Mutating a nanobody against a bacterial heme oxygenase

The starting design is a 119-residue nanobody that rests its CDR2 and CDR3 loops against a patch of helices and loops on heme oxygenase from Pseudoalteromonas. All the complexes described here are computer models, and the binding outcomes are predictions drawn from them, not measurements.

The target sequence: MDMETIKENTLTAQFKAETTSIHDGLDKAIMTKRPFSSIERYALFLQVQLAFHITVAPLYHDKRFQDCIAGLAGMQRLDAVYDDLCDLSFKQQADEILKQYADKRTFSFEQGLAWLYVVEGSNLGAEYLLKAAKRIDLSETFGARHLAPAEQGRGAAWQQFSNSINKIELDDLQRKNALIAAQQAFSFVRELVDKTFA

The starting nanobody: QVQLQESGGGLVQPGGSLRLSCAASGFTISNSTMSWVRQAPGEGREWVSSIYGRMGLMYYADSVKGRFTIARDNVKNTLYLLMDSLKSDDTAVYYCARIRSGGSPSASWGQGTQVTVSS

In silico complex, binder last:
């Protein structure tokens, strides 16, 4: 029995371990939709991103999370996703997504931590998505700004976020609920993919 | 050069109203995420309200919801905080801040304006 591994894993390591399989499935589901084969399909991918970012947007302005995650408001990329859709002349669709998904959810503390983990963790993999976007003539300043690295770099930004949430003490029930919520966040994004690309 | 200048603070009785202003220069306020933050004596800084990006989505701390309104005037390049139903707990130095977008954690700050709510 590996008692040391269970007790000494950081919250982010536990999140990763618990969500690796569902995350891999989501990545495959997205790429099966060929989001970089045309501007129109990429705009569908942006609509998925916008729906997810507006859904989690209240967390970035929630005192519970601002008090424990340094610089949280500056990490948010909702405006970048919106601007990417506007660059491609999909402002009307973006505005409809905001109406549909804004303020539709409340989050417990554990749920909010988990969903922030999922959205902030996606920035590490965005390097590959940015390269794909550049192949269809998009860039960090036109159509793909939400995929750009943070000013300090993707790794440093992730380390700052991880350090903050790994200091949060959760009891066993809270930790279990957070891990379940992280899987639910990935399932939510998968549902958005299936619906948007239908 | 990014510059932010707050004004409009003062002494007011409980239940009263004030309008804070933040004149911005060096950037276009309509394309920026802007926040109001306050600091009471002996306390850390407390986020109050934000107007987010070009979309203009407005967010409020629970302690001020329904009493405070954030707004911006894109012609004057000025951010406002309309404060109604003021309470003694609202006594603080109020700062306006520009939050850089796109995953940047940095902010630019003004000098602050004092709001005092006392009977």
């Amino acid at each position: 029995m590996d008692m040391e591994t269970i007790k000494e894993n950081t919250l982010t390591a536990q999140f990763k371990a618990e969500t690796t399989s569902i995350h891999d499935g989501l990545d495959k589901a997205i790429m099966t939709k060929r989001p970089f084969s045309s501007i129109e399909r990429y705009a569908l991918f942006l609509q998925v991103q916008l729906a997810f970012h507006i859904t989690v947007a209240p967390l970035y302005h929630d005192k519970r999370f601002q008090d424990c995650i340094a610089g949280l408001a500056g990490m948010q990329r909702l405006d970048a996703v919106y601007d990417d859709l506007c660059d491609l002349s999909f402002k009307q669709q973006a505005d409809e997504i905001l109406k549909q998904y804004a303020d539709k959810r409340t989050f417990s503390f554990e749920q909010g931590l988990a969903w922030l983990y999922v959205v902030e963790g996606s920035n590490l993999g965005a390097e590959y998505l940015l390269k794909a976007a550049k192949r269809i003539d998009l860039s960090e300043t036109f159509g793909a700004r939400h995929l750009a690295p943070a000013e300090q770099g993707r790794g440093a930004a992730w380390q700052q976020f991880s350090n903050s949430i790994n200091k949060i003490e959760l009891d066993d029930l809270q930790r279990k609920n957070a891990l379940i919520a992280a899987q639910q966040a990935f399932s939510f994004v998968r549902e958005l993919v299936d619906k948007t690309f239908a | 050069q990014v510059q932010l200048q707050e004004s409009g603070g003062g002494l007011v009785q409980p239940g009263g109203s004030l309008r804070l202003s933040c004149a911005a220069s060096g950037f276009t306020i309509s394309n920026s995420t802007m926040s109001w933050v306050r600091q009471a004596p002996g306390e850390g800084r407390e986020w109050v309200s934000s107007i987010y990006g070009r979309m203009g989505l407005m967010y409020y701390a629970d302690s001020v919801k329904g009493r405070f309104t954030i707004a911006r005037d894109n012609v004057k390049n000025t951010l406002y905080l309309l404060m109604d139903s003021l309470k003694s707990d609202d006594t603080a130095v109020y700062y306006c801040a520009r939050i850089r977008s796109g995953g940047s954690p940095s902010a630019s700050w003004g000098q602050g304006t004092q709001v005092t709510v006392s009977s």

Residues are numbered sequentially along each chain, not by an antibody scheme. In the binder's CDR2, Tyr52 hydrogen-bonds to the target's Leu78 and Asp79, Arg54 forms a salt bridge with Asp83, and Met55 lies against Leu78, Asp79, Tyr82 and Leu98. The binder's Tyr59 and framework Trp47 both lean on target His61. In CDR3, Arg100 and Ser104 engage the target's Glu151, while Pro105 rests on its Gln152.

The first mutant carries G103L and P105Q, and against the starting design its predicted outcome is a wash. Leucine packs against target Glu151 where glycine only grazed the surface, but glutamine gives up the proline's contact with target Gln152. The effects may cancel, and neither mutation is kept.

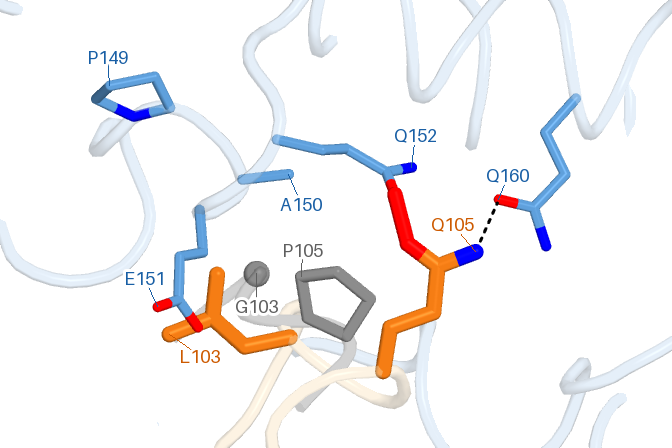
G103L and P105Q near target Glu151 and Gln152, with the old binder laid onto the new pose, old side chains in gray, new ones in orange and target residues in blue. Only one of the repeated predictions is pictured each time, with dashes for its possible hydrogen bonds; a bond that most other predictions lack is treated as absent in the text.

R54I, in CDR2, is predicted to strongly disfavor binding. Isoleucine cannot replace the arginine's salt bridge to target Asp83, and the mutant finds no reliable placement on the target. That charge pair probably helps anchor the loop, and Arg54 stays.

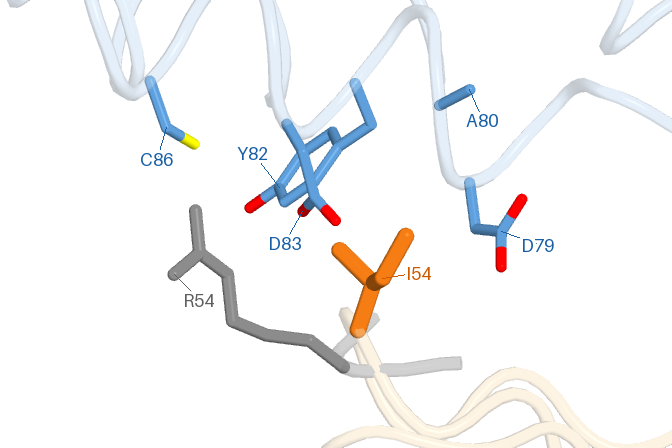
R54I laid onto the earlier pose, beside target Tyr82, Asp83 and Cys86.

With T33K, Y59K and G103E in place, the modelled binder falls far short of the starting design. Its pose is too uncertain to read new contacts from. It loses the ring that lay on target His61 and may put a negative charge near target Glu151, but the blame cannot be assigned to any one mutation.

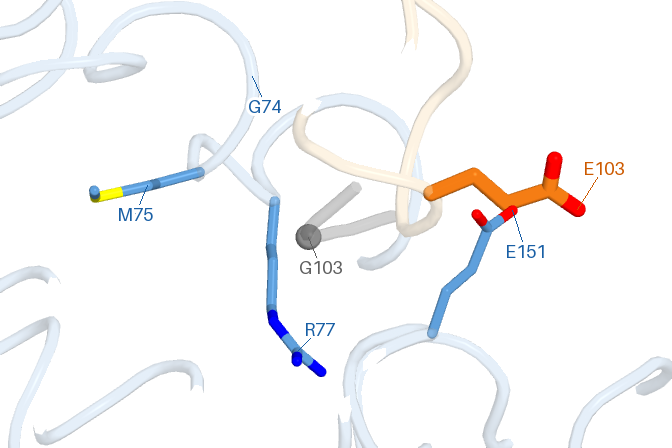
G103E laid onto the earlier pose, with target Gly74, Met75, Arg77 and Glu151.

Together, M55F, R100N and S104T decrease the binder's predicted affinity. Again no trustworthy pose emerges. All the original residues had partners: Met55 in the patch around target Tyr82, and Arg100 and Ser104 at target Glu151. Losing the arginine's positive charge is one plausible cost among several.

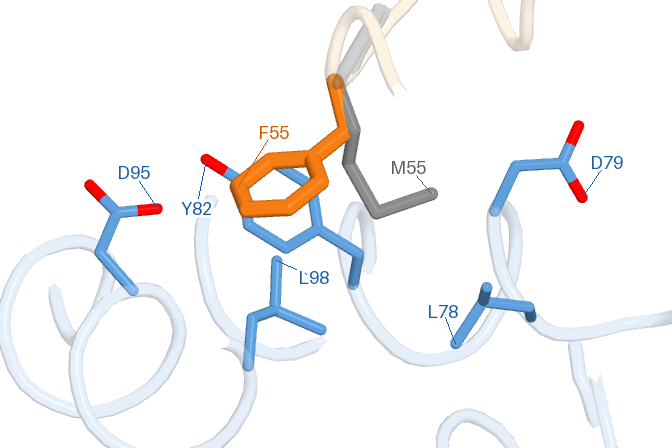
M55F laid onto the earlier pose, among target Leu78, Tyr82 and Leu98.

T33V with G103N is expected to make the nanobody a far more potent binder than the starting design. Valine just brushes target Asp79, where threonine had no lasting contact, and Asn103 makes a backbone-to-backbone hydrogen bond with target Glu151. Other binder residues adjust: Gly102 gains a backbone bond to target Gln76, and Tyr52 shifts its hydrogen bonds from the target's Leu78 and Asp79 to His61 and Gln76. The benefit may come from this broader reseating. Both mutations are carried forward in what is now the best design so far.

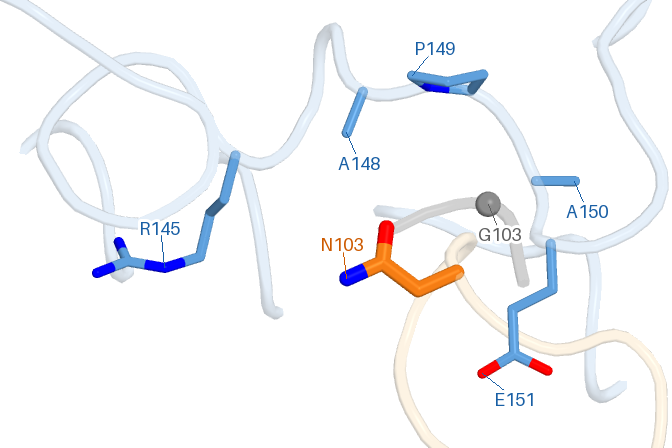
G103N near target Ala150 and Glu151, with the old binder laid onto the new pose.

For Y59S, compared with the best design so far, the predicted outcome is a loss. Serine hardly reaches target His61, on which the tyrosine lay, and the binder's Tyr52 stops packing there too. The histidine seems to favor aromatic neighbors with broad, flat faces.

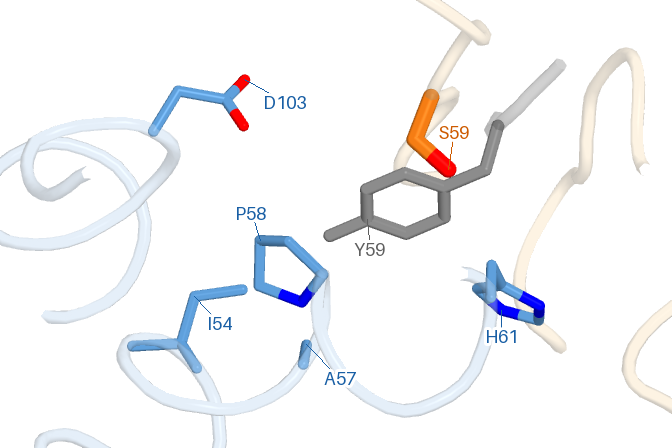
Y59S beside target Ala57, Pro58 and His61.

M55A disfavors binding in the model. Of the methionine's partners, alanine keeps only target Tyr82, letting go of Leu78, Asp79 and Leu98, and the binder's Trp47 leaves target Gln66. New contacts elsewhere, including a hydrogen bond from the binder's Gly53 backbone to target Asp79, apparently do not make up the difference.

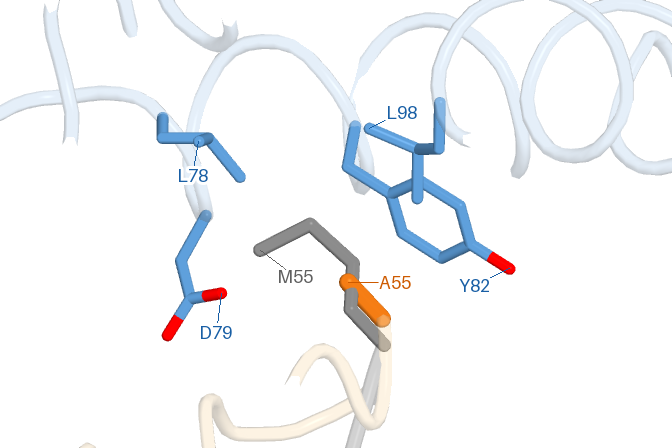
M55A among target Leu78, Asp79, Tyr82 and Leu98.

With Y52A, G102F and S104L, the binder is predicted to underperform the best design so far by a wide margin, and it cannot be placed with confidence. Alanine removes the ring and hydroxyl that engaged target His61 and Gln76, and leucine removes the hydroxyl at target Glu151. Phenylalanine adds bulk where the binder's backbone bonded to target Gln76. Any of these could hurt.

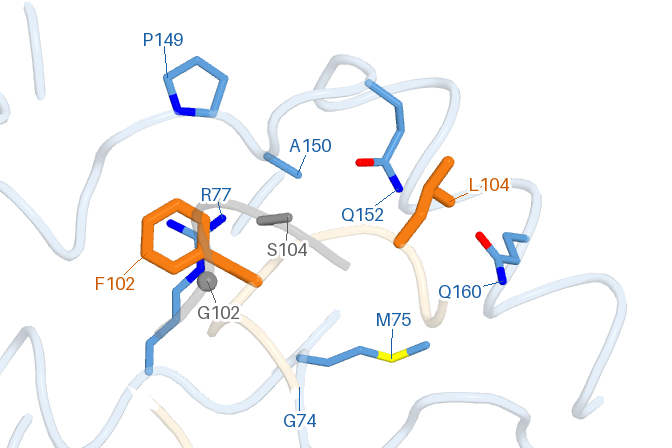
G102F and S104L with target Gly74, Met75, Arg77 and Gln152.

Within CDR3, P105V increases the binder's computed affinity. Valine rests on target Gln152 just as proline did, so that contact does not explain the gain. Removing the proline ring may let the loop settle differently: the binder's Gly102 adds a backbone bond to target Gly74, while Val33 and Arg54 now pack against the target's Asp79 and Cys86, respectively. The binder loses the Tyr52 bond to target Gln76 and the Asn103 backbone bond to target Glu151. P105V joins the best design so far.

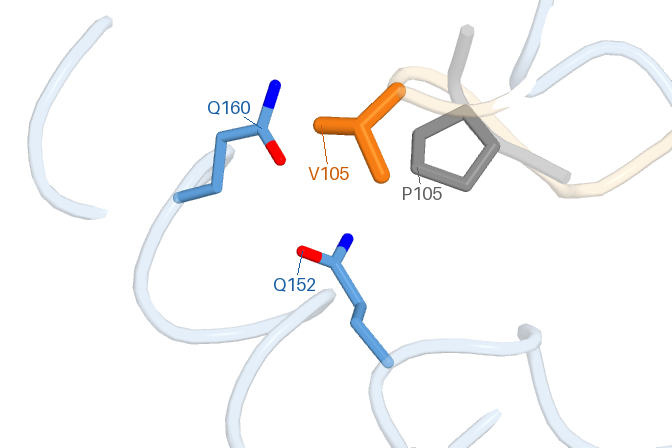
P105V beside target Gln152 and Gln160.

S101R with S104K is expected to leave the binder about as potent as the best design so far. Arg101 turns a hydrogen bond with target Asp79 into a salt bridge, but it also approaches the like charge of target Arg77. Lys104 trades the serine's bonds to target Gln152 and Gln160 for packing on Glu151. The pose shifts, and the binder's Arg100 loses its salt bridge. Gains and losses appear to balance, and the mutations are dropped.

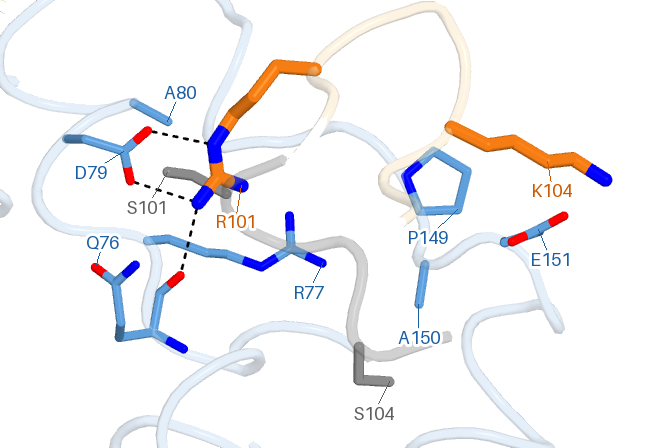
S101R and S104K near target Arg77, Asp79 and Glu151, with the old binder laid onto the new pose.

For Y52H, I99T and G102R together, the computed outcome is a loss. His52 still hydrogen-bonds to target His61 and adds a bond to Asp79, but lacks the tyrosine's packing on His61, Gln76 and Leu78. Thr99, like the isoleucine, only skims the target. Arg102 lies against target Arg77 without the glycine's backbone bonds to Gly74 and Gln76, a likely contributor that this mutant does not isolate.

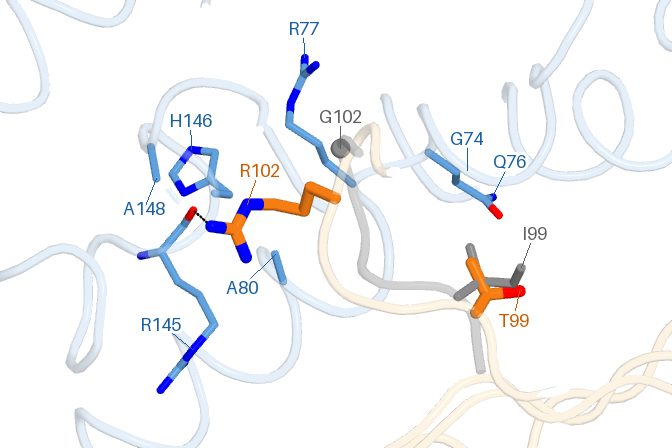
G102R and I99T with target Gly74, Gln76 and Arg77.

The combination of M55S, V105G and S106Y is predicted to favor binding. Gly105 exchanges packing on target Gln152 for a backbone hydrogen bond with Gly71, perhaps because glycine lets the loop bend closer. Tyr106 drops the serine's bond to target Glu151 and merely grazes Ala73. Ser55 keeps only target Tyr82, while the binder's Gly53 and Tyr52 gain contacts with target Asp79 and Arg54 adds a salt bridge to target Asp87. Since shortening Met55 to alanine hurt, the serine may be either a help or a cost that its companions outweigh. All three mutations enter the best design so far.

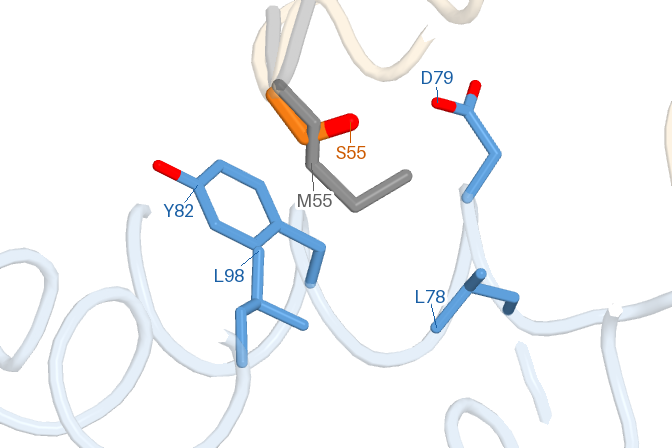
M55S among target Leu78, Asp79, Tyr82 and Leu98.

With V33T, M58T and Y106G in place, the modelled binder underperforms the best design so far. Thr33 hydrogen-bonds to target Asp79 where valine packed, residue 58 has no lasting contact in either form, and Gly106 loses a light touch on target Ala73. Elsewhere, the binder's Trp47, Tyr59 and Ile99 lose packing on the target's Gln66, His61 and Gly74, respectively. The added hydrogen bonds seem not to repay that looser fit.

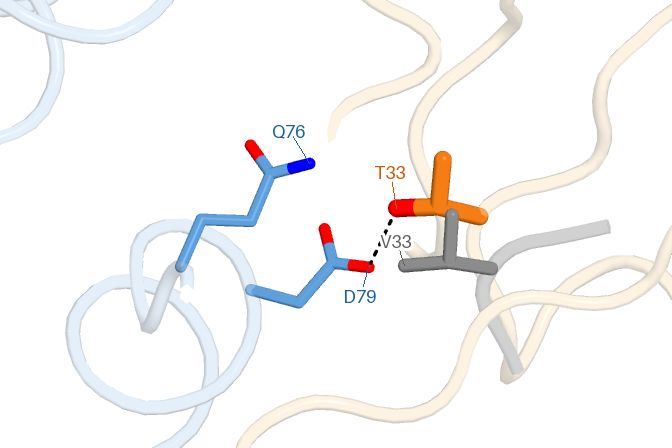
V33T beside target Gln76 and Asp79.

Making S101I and G102L together sharply decreases predicted affinity. Isoleucine loses the serine's hydrogen bond to target Gln76, and leucine rests on target Arg77 in place of the glycine's backbone bonds to Gly74 and Gln76. The binder's Asn103 and Ser104 find new hydrogen bonds, but these appear to be poor substitutes for a close fit along the target's backbone.

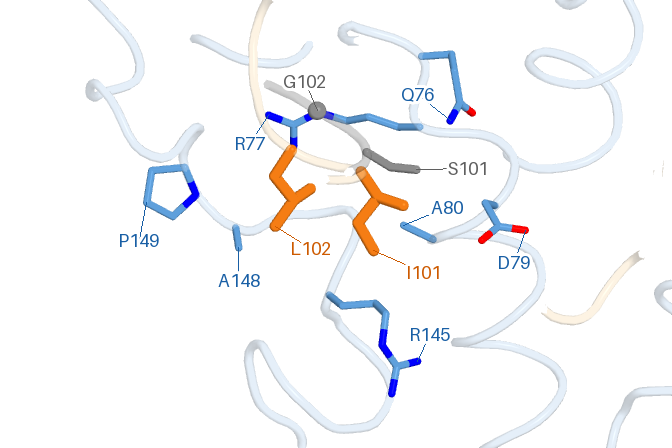
S101I and G102L with target Gln76, Arg77, Asp79 and Ala80.

N31Y with V33L, both in CDR1, is expected to make the binder less potent than the best design so far. Tyr31 finds no stable partner where asparagine brushed target Asp79, and Leu33 packs on target Gln76 instead of Asp79. The binder's Ser101 loses its hold on that same glutamine, suggesting that the longer leucine displaces it.

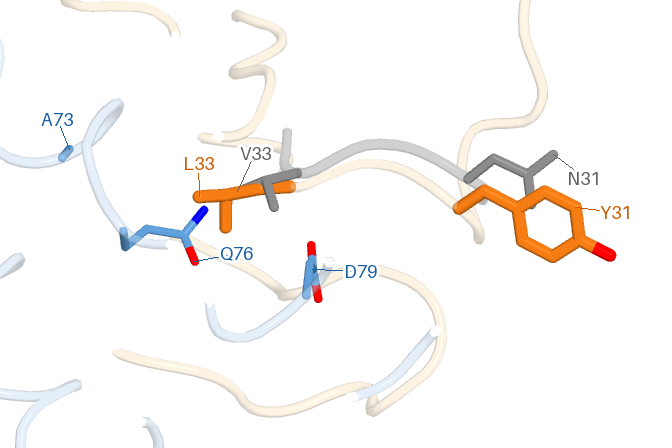
N31Y and V33L with target Ala73, Gln76 and Asp79.

For G102E, the predicted outcome against the best design so far is a large loss. The backbone bonds to target Gly74 and Gln76 vanish, and glutamate only grazes the target's Glu140 and Arg145. Its binder neighbors suffer too, with Ser101 releasing target Gln76 and Asn103 losing its backbone bond to target Met75. Aromatic, aliphatic, positive and negative replacements of Gly102 all appear in losing mutants, which points to a need for glycine's small size or backbone freedom, though only glutamate is tested alone.

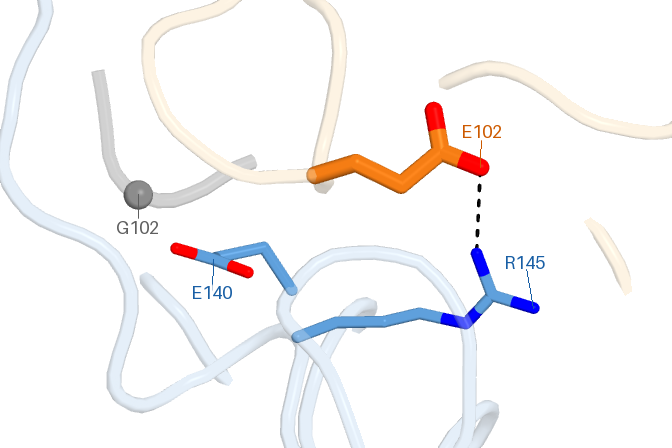
G102E near target Glu140 and Arg145, with the old binder laid onto the new pose.

The best design overall carries T33V, M55S, G103N, P105G and S106Y relative to the start. It is predicted to bind far better than the starting design, and its interface is modelled with confidence.

Its sequence: QVQLQESGGGLVQPGGSLRLSCAASGFTISNSVMSWVRQAPGEGREWVSSIYGRSGLMYYADSVKGRFTIARDNVKNTLYLLMDSLKSDDTAVYYCARIRSGNSGYASWGQGTQVTVSS

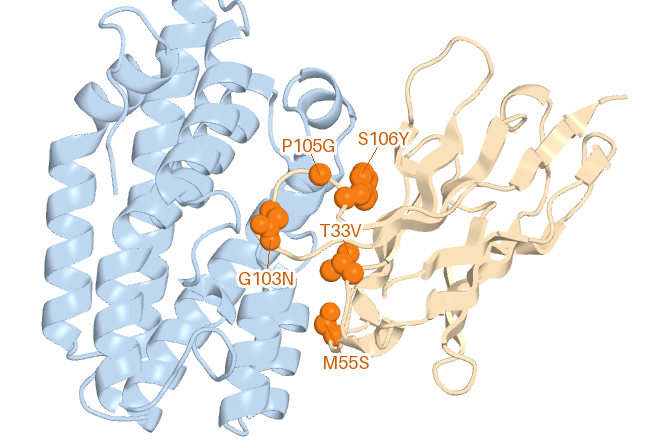
The whole final complex, with the target in pale blue, the binder in pale orange and the side chains that differ from the start as orange spheres.

The predictions favor a binder whose CDR3 lies backbone to backbone with the target. Gly102, Asn103 and Gly105 hydrogen-bond to the target's main chain between Gly71 and Gln76. Around them, small polar Ser101 and Ser104 reach the target's Gln76 and Gln160, and positive Arg100 pairs with its Glu151. Outside CDR3, the models favor arginine at binder position 54, facing the target's acidic Asp83 and Asp87, and aromatic rings at 47, 52 and 59 around target His61. A compact valine at 33 appears to suit the space beside target Asp79, although it is never tested alone. Binder position 55 depends on context: methionine beats alanine, yet serine features in the best design.

The predictions argue most clearly against giving binder position 102 a side chain, replacing Arg54 with a hydrophobic residue, or stripping the ring from Tyr59. They also give little reason to add a salt bridge or hydrogen bond when it comes at the expense of contacts already in place.